Side-chain replacements in a minibinder against a bacterial SCP2 domain

The target is a bacterial SCP2 domain-containing protein, with this sequence: MSLESATQAIRAKVGDDSGLNATLKFDMGADGVIVIDGASTPNTVSNTNTDTDCTVGITLDNLQAMLDGDLEPATGFMAGKLKVSGDMGVAMRLQRVI

The site is largely helical, and the 80-residue minibinder facing it starts as: SESEEKIKRAALFFKEQFPNREDLSEEDREDLKELFKRFVRRNARSPGEKKVLVDISKRFLVLFLDEKEVDAVFEEVLNE

Structure prediction before any mutation:
Amino acid sequence: MSLESATQAIRAKVGDDSGLNATLKFDMGADGVIVIDGASTPNTVSNTNTDTDCTVGITLDNLQAMLDGDLEPATGFMAGKLKVSGDMGVAMRLQRVI
Amino acid sequence: SESEEKIKRAALFFKEQFPNREDLSEEDREDLKELFKRFVRRNARSPGEKKVLVDISKRFLVLFLDEKEVDAVFEEVLNE
Repeated sequence: MSLESATQAIRAKVGDDSGLNATLKFDMGADGVIVIDGASTPNTVSNTNTDTDCTVGITLDNLQAMLDGDLEPATGFMAGKLKVSGDMGVAMRLQRVI
Repeated sequence: SESEEKIKRAALFFKEQFPNREDLSEEDREDLKELFKRFVRRNARSPGEKKVLVDISKRFLVLFLDEKEVDAVFEEVLNE
């Protein structure tokens, strides 16, 4: 999975109003970032590394698995595959978006 | 089990993130319920393990939710 492919998949799931009502960054380290601006209407998704309300550290491979339905977000979090910093309430909303 | 340990670890994490019950908004409480429900539903390997995972989850969730609210969370899962 490429960063671009994962970004497109996330954009499709987010739509115009994901219900996130905040900003969240998927941080894959050297593989880049995917930033969801769920605070603006319409919601946007970009690869520009900005400060966000919540940061989710995750490998690109695990993000791919999550987007493909092979790894449920709740399972990923409990397994330690999602490393959350910032607003944990925002992180929990991913269950409703992804 | 591995799933038991994951629930216990998550429980400790949430105690650290939300040391007081009032630190959780209504929306956060609903999301917390869904998080544990989905984990149990996805990861219980047997009806027996499901009951164990539900029991552990309930013991944790009563720190934040009323007991009747907690009982309702897993009613659907246990009837699957």

Target residues F77, M78, M88 and M92 form a hydrophobic patch, with E72 and T75 at one edge and R93, Q95 and R96 at another. The binder meets it mainly through helices 1 and 2. All structures and outcomes here come from computational prediction, not from experiments.

Round 1 tries F13I/R38S. Binder F13, on helix 1, rests against target F77 and M88, while R38, on helix 2, touches target E72 and hydrogen-bonds to the Q95 backbone. Predicted affinity is far lower than for the starting design, which stays. No reliable pose emerges, perhaps because an aromatic contact and a polar anchor go together.

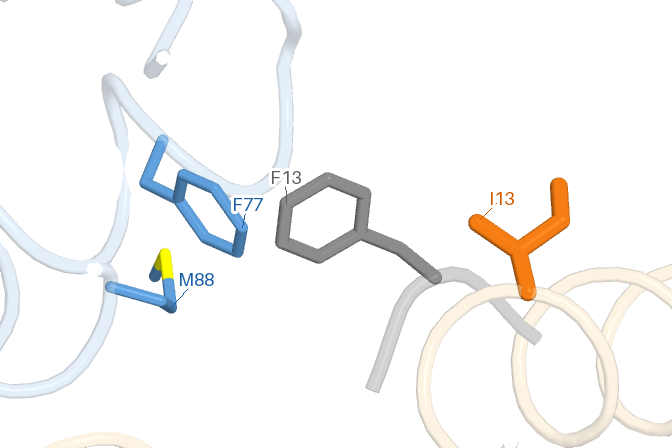
F13I overlaid on the earlier pose near target F77 and M88, with the old side chain gray, the new one orange and target residues blue. Dashes in these pictures mark polar contacts in a single prediction; the text goes by what most predictions agree on, which may be fewer bonds.

Round 2 makes D31Q/R42Q on helix 2. D31 touches target M92, forms a backbone hydrogen bond with Q95 and salt-bridges to R96; R42 only grazes target G69, D70, E72 and T75. Predicted affinity falls steeply, and the binder cannot be placed confidently. Glutamine cannot form the salt bridge, which is one plausible cause.

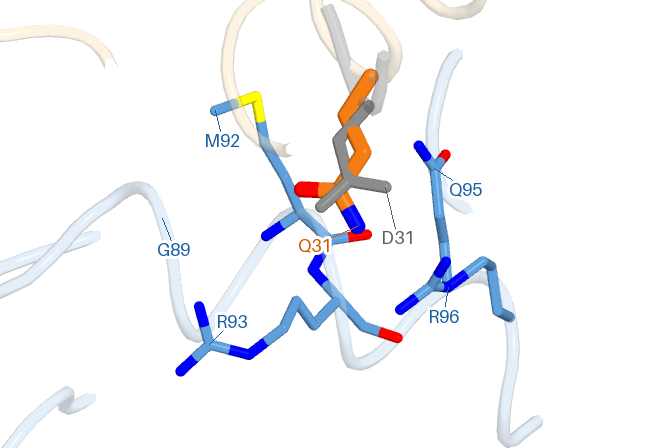
D31Q beside target M92, Q95 and R96.

Round 3 brings R42D/V54A, replacing that same loosely engaged arginine and a helix 3 valine without steady target contact. Predicted affinity is higher, making this the best design so far. D42 lies against target E72 and hydrogen-bonds to T75, binder R38 gains a salt bridge to E72, and binder F39 reaches target A74. The shorter side chain may let this edge settle, though V54A could contribute.

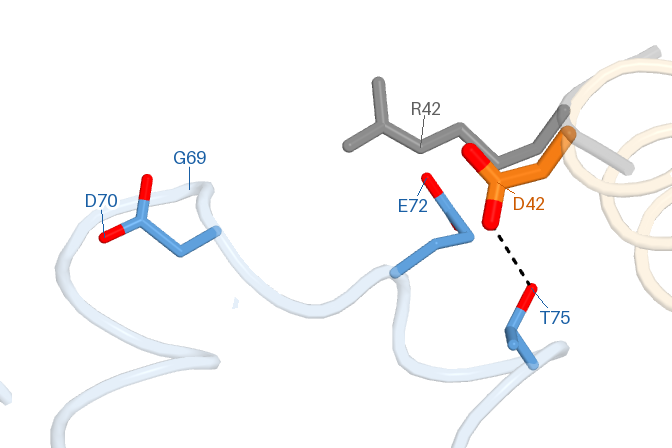
R42D with target G69, D70, E72 and T75.

Round 4 tests A10T/D28L. A10, on helix 1, touches target M78, and D28, on helix 2, touches target M92. The pair gives much lower predicted affinity and is dropped. T10 adds target F77 and L28 keeps M92, but binder F18 and L32 lose M92, L35 loses its hydrogen bond to target Q95, and D42 sits near the like charge of target E72. In this background, the combination seems to unsettle neighbouring contacts.

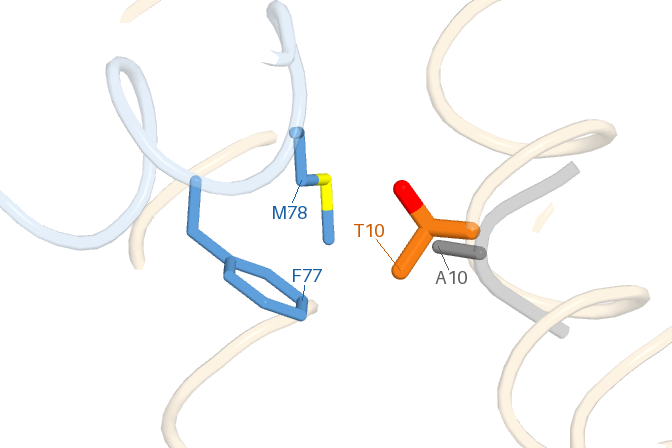
A10T next to target F77 and M78.

Round 5 combines A10T/F13Q, where the alanine touches target M78 and the phenylalanine covers F77 and M88. Predicted affinity rises, and both replacements are kept. T10 spans target F77 and M78, Q13 touches M88, and binder Q17 hydrogen-bonds to the target backbone at G86 and M88, although binder F18 loses M88 and M92. Threonine may fit better against F77 once the nearby binder ring is gone.

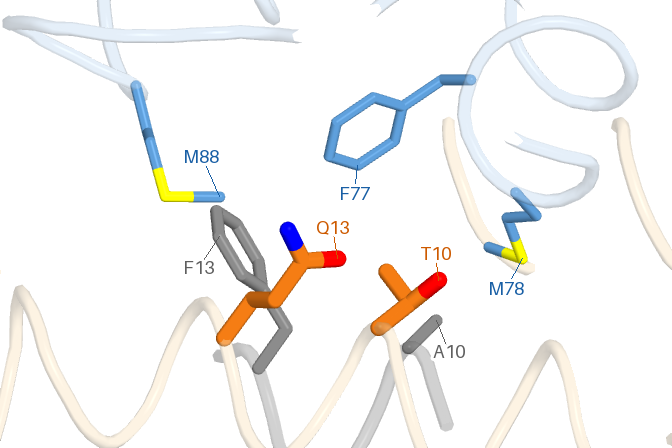
A10T/F13Q with target F77, M78 and M88.

Round 6 introduces F14L/D28L. F14, on helix 1, contacts target F77, M88 and M92, while D28 now only brushes G89, M92 and R93. With higher predicted affinity, this becomes the best design so far. L14 retains both methionines, L28 meets M92, and binder F18 regains M88, while Q17's hydrogen bonds and binder E27's packing against target R96 disappear. Leucines plausibly suit these flexible, greasy methionines, but round 4 suggests that L28's value depends on its neighbours.

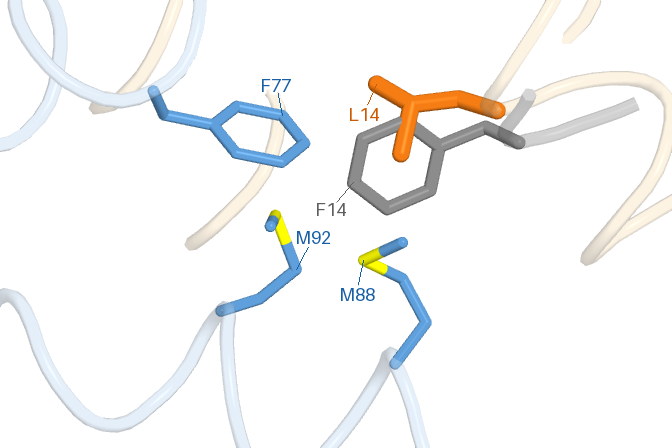
F14L among target F77, M88 and M92.

Round 7 makes E16K/E75D, on binder helices 1 and 4, where neither residue steadily touches the target. Predicted affinity is lower, so the round 6 design stays. The new residues make no steady contact either. Binder L32 loses target M92, but the contacts do not show why.

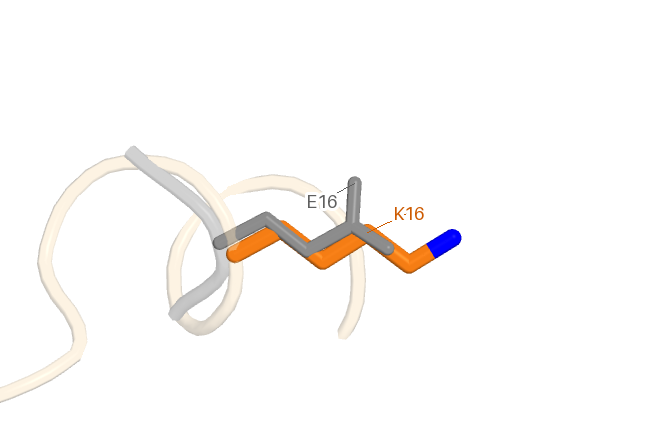
E16K, with no target residue close enough to draw.

Round 8 tries Q17A/K37A. Q17, on helix 1, leans on target M88; K37, on helix 2, has no steady target partner. Predicted affinity drops sharply. A17 still touches M88, and binder Q13 and R38 gain contacts, but F39 loses target A74 and D42 loses E72 and T75. The cost may lie in loosening that edge.

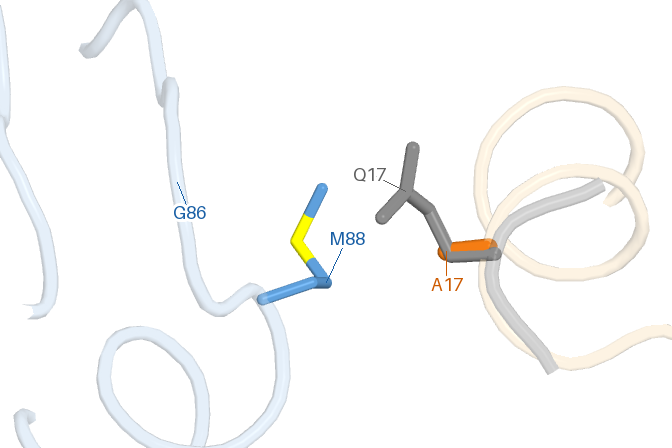
Q17A near target G86 and M88.

Round 9 applies R45K/K68E to a binder loop and helix 4, both at positions outside the interface. Predicted affinity is essentially unchanged, and the pair is not carried forward. Neither new residue engages the target, which probably explains the tolerance.

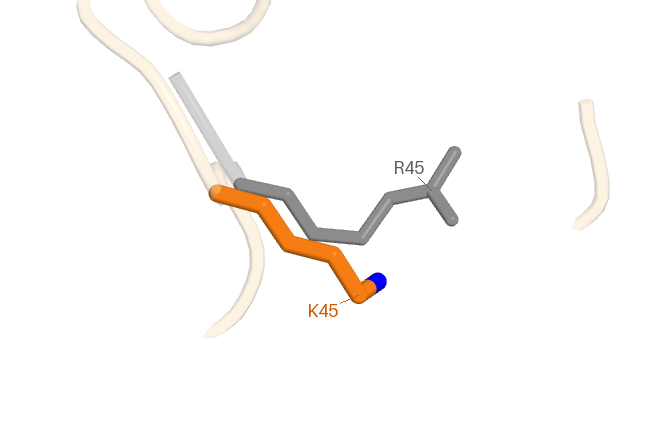
R45K, with no target residue in drawing range.

Round 10 tests K6A/S57A. K6, on helix 1, lies across target M78 and A79, while S57, on helix 3, makes no lasting target contact. The result is far lower predicted affinity. A6 keeps M78 but misses A79, and contacts gained elsewhere do not compensate. Lysine's reach may matter, though S57A could share the blame.

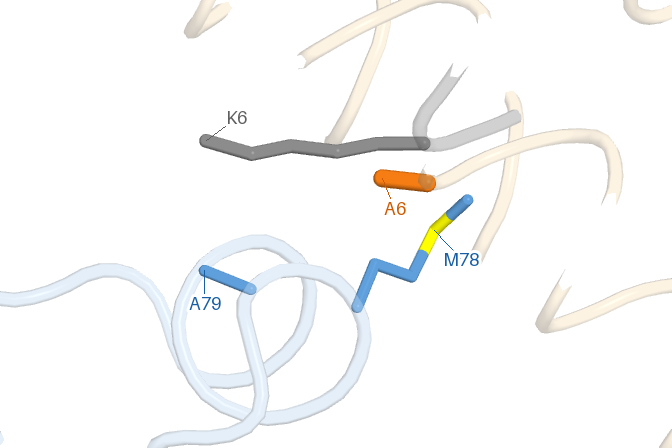
K6A beside target M78 and A79.

Round 11 puts L28K/F39M on helix 2. L28 contacts target M92, and F39 covers target A74, T75 and M78. Predicted affinity is much lower. The binder adopts a different pose, with K28 touching M78 and hydrogen-bonding to its backbone, and M39 touching only A74. Adding charge at the hydrophobic patch while removing a ring likely undermines the earlier arrangement.

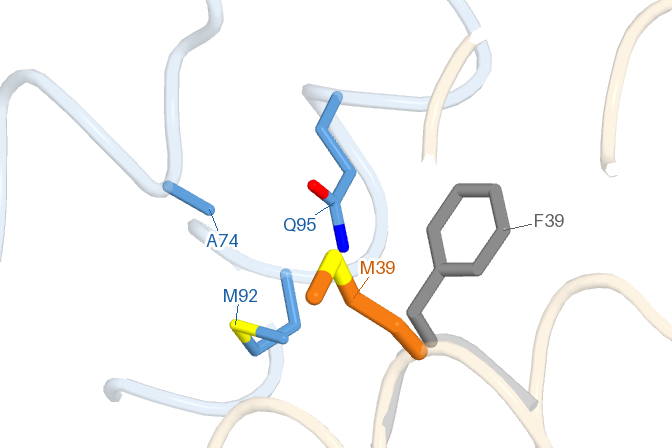
F39M with target A74, M92 and Q95, the old binder overlaid on the new pose.

Round 12 makes S3P/L32V. S3, early in helix 1, has no steady target contact; L32, on helix 2, touches target M92. Predicted affinity falls a long way. V32 no longer holds M92, binder F18 loses target M88, and binder L35 loses its hydrogen bond to Q95, despite some gains elsewhere. Valine may be too short, and both new residues are poorer helix formers.

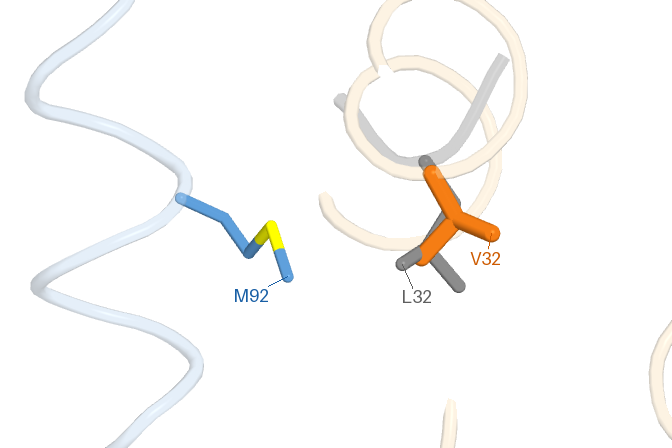
L32V next to target M92.

Round 13 pairs K6A/F74M, changing the lysine on target M78 and A79 and a binder helix 4 phenylalanine outside the interface. Predicted affinity comes out far lower. A6 again misses A79, and binder F39 loses target A74. This strengthens the case for lysine without isolating it, since F74M might disturb the binder's fold.

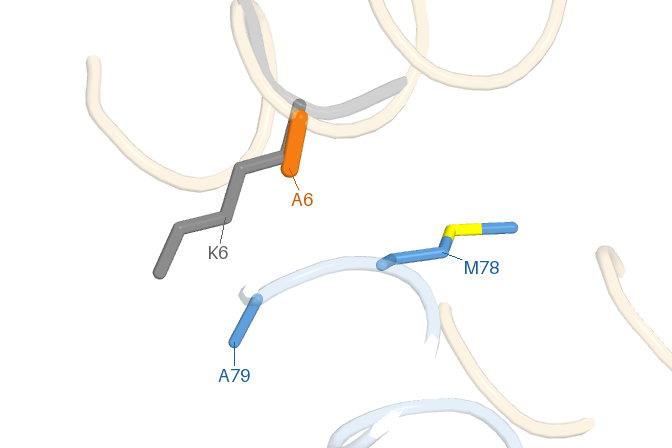
K6A with target M78 and A79.

Round 14 tries D31Q/F36Y on helix 2. D31 engages target M92, Q95 and R96, and F36 sits against target M78. There is a large fall in predicted affinity, with no dependable pose. As in round 2, the missing acid is a suspect, though tyrosine's hydroxyl may also fit poorly beside M78.

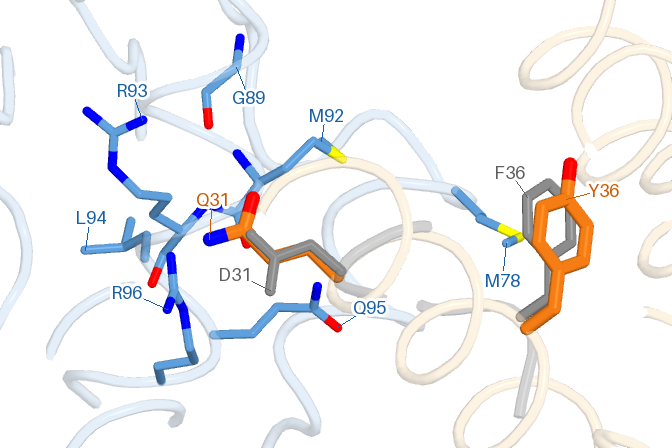
D31Q/F36Y overlaid on the earlier pose, near target M78, M92, Q95 and R96.

Round 15 introduces L28F/D42T. L28 touches target M92, while D42 contacts target E72 and hydrogen-bonds to T75. Predicted affinity is again much lower. F28 reaches G89 and M92, but binder L32 loses M92. T42 keeps E72 without the T75 bond, and binder F39 loses target A74. Crowding by the ring, the missing bond, or both could be responsible.

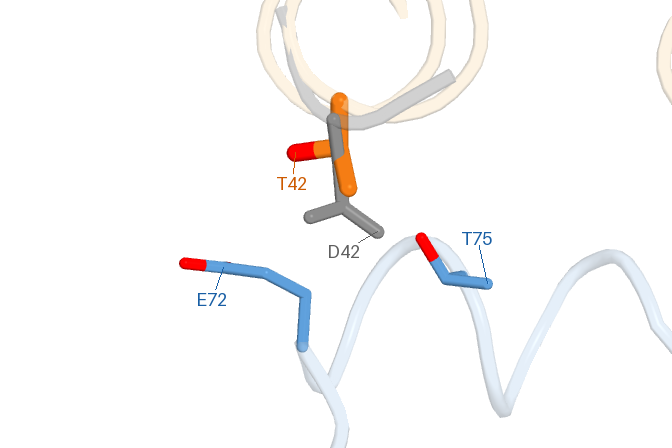
D42T beside target E72 and T75.

Round 16 tests L14E/E27A. L14 rests on target M88 and M92, and E27, on helix 2, only skims target R96. Predicted affinity plunges, and the pose is uncertain. Placing a carboxylate against the methionines seems the likelier cause.

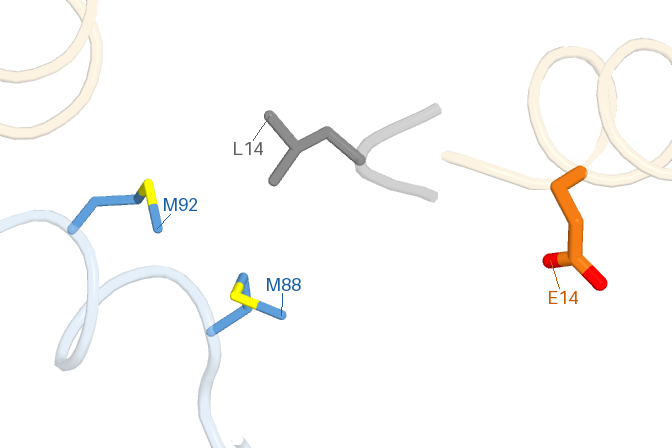
L14E overlaid on the earlier pose, with target M88 and M92.

Round 17 makes F18V/F36V. F18, in the loop after helix 1, touches target M88, and F36 touches target M78. Predicted affinity is far lower, with no trustworthy placement of the binder. The smaller valines probably leave gaps in the hydrophobic face.

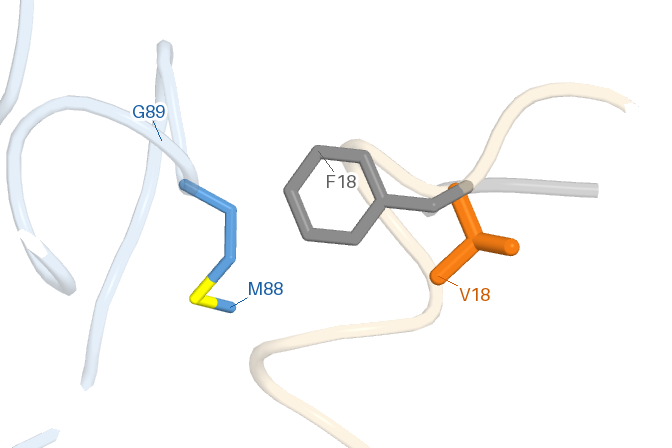
F18V overlaid on the earlier pose, near target M88 and G89.

The best design overall is the one from round 6, carrying A10T/F13Q/F14L/D28L/R42D/V54A. Its interface is confidently modelled, and its predicted affinity is far higher than at the start.

Its sequence is: SESEEKIKRTALQLKEQFPNREDLSEELREDLKELFKRFVRDNARSPGEKKVLADISKRFLVLFLDEKEVDAVFEEVLNE

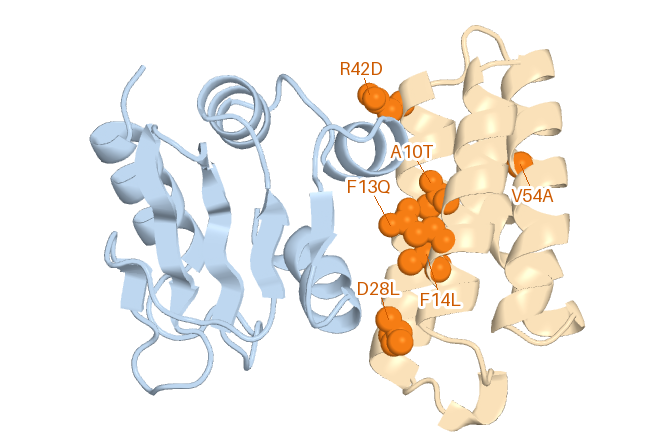
The final complex, target pale blue and binder pale orange, with side chains that differ from the start as orange spheres.

The predictions favor close hydrophobic cover of the target's methionines. Binder L14, L28 and L32 surround target M92, while L14, Q17 and F18 meet target M88. Binder T10, L35, F36 and F39 gather around target M78, and the long K6 extends to A79. Bigger is not always better: the favored helix 1 combines T10 with glutamine at 13 and leucine at 14, in place of two rings.

At the edges, they favor matched polar groups: binder D31 against target R96, binder R38 against target E72, and binder D42 and N43 hydrogen-bonding to target T75. They disfavor designs that put glutamate at binder position 14 or lysine or phenylalanine at 28, remove the acid at 31 or 42, or shrink the side chains at 6, 17, 18, 32, 36 or 39. Because the replacements all come in pairs, each single-position preference remains an inference.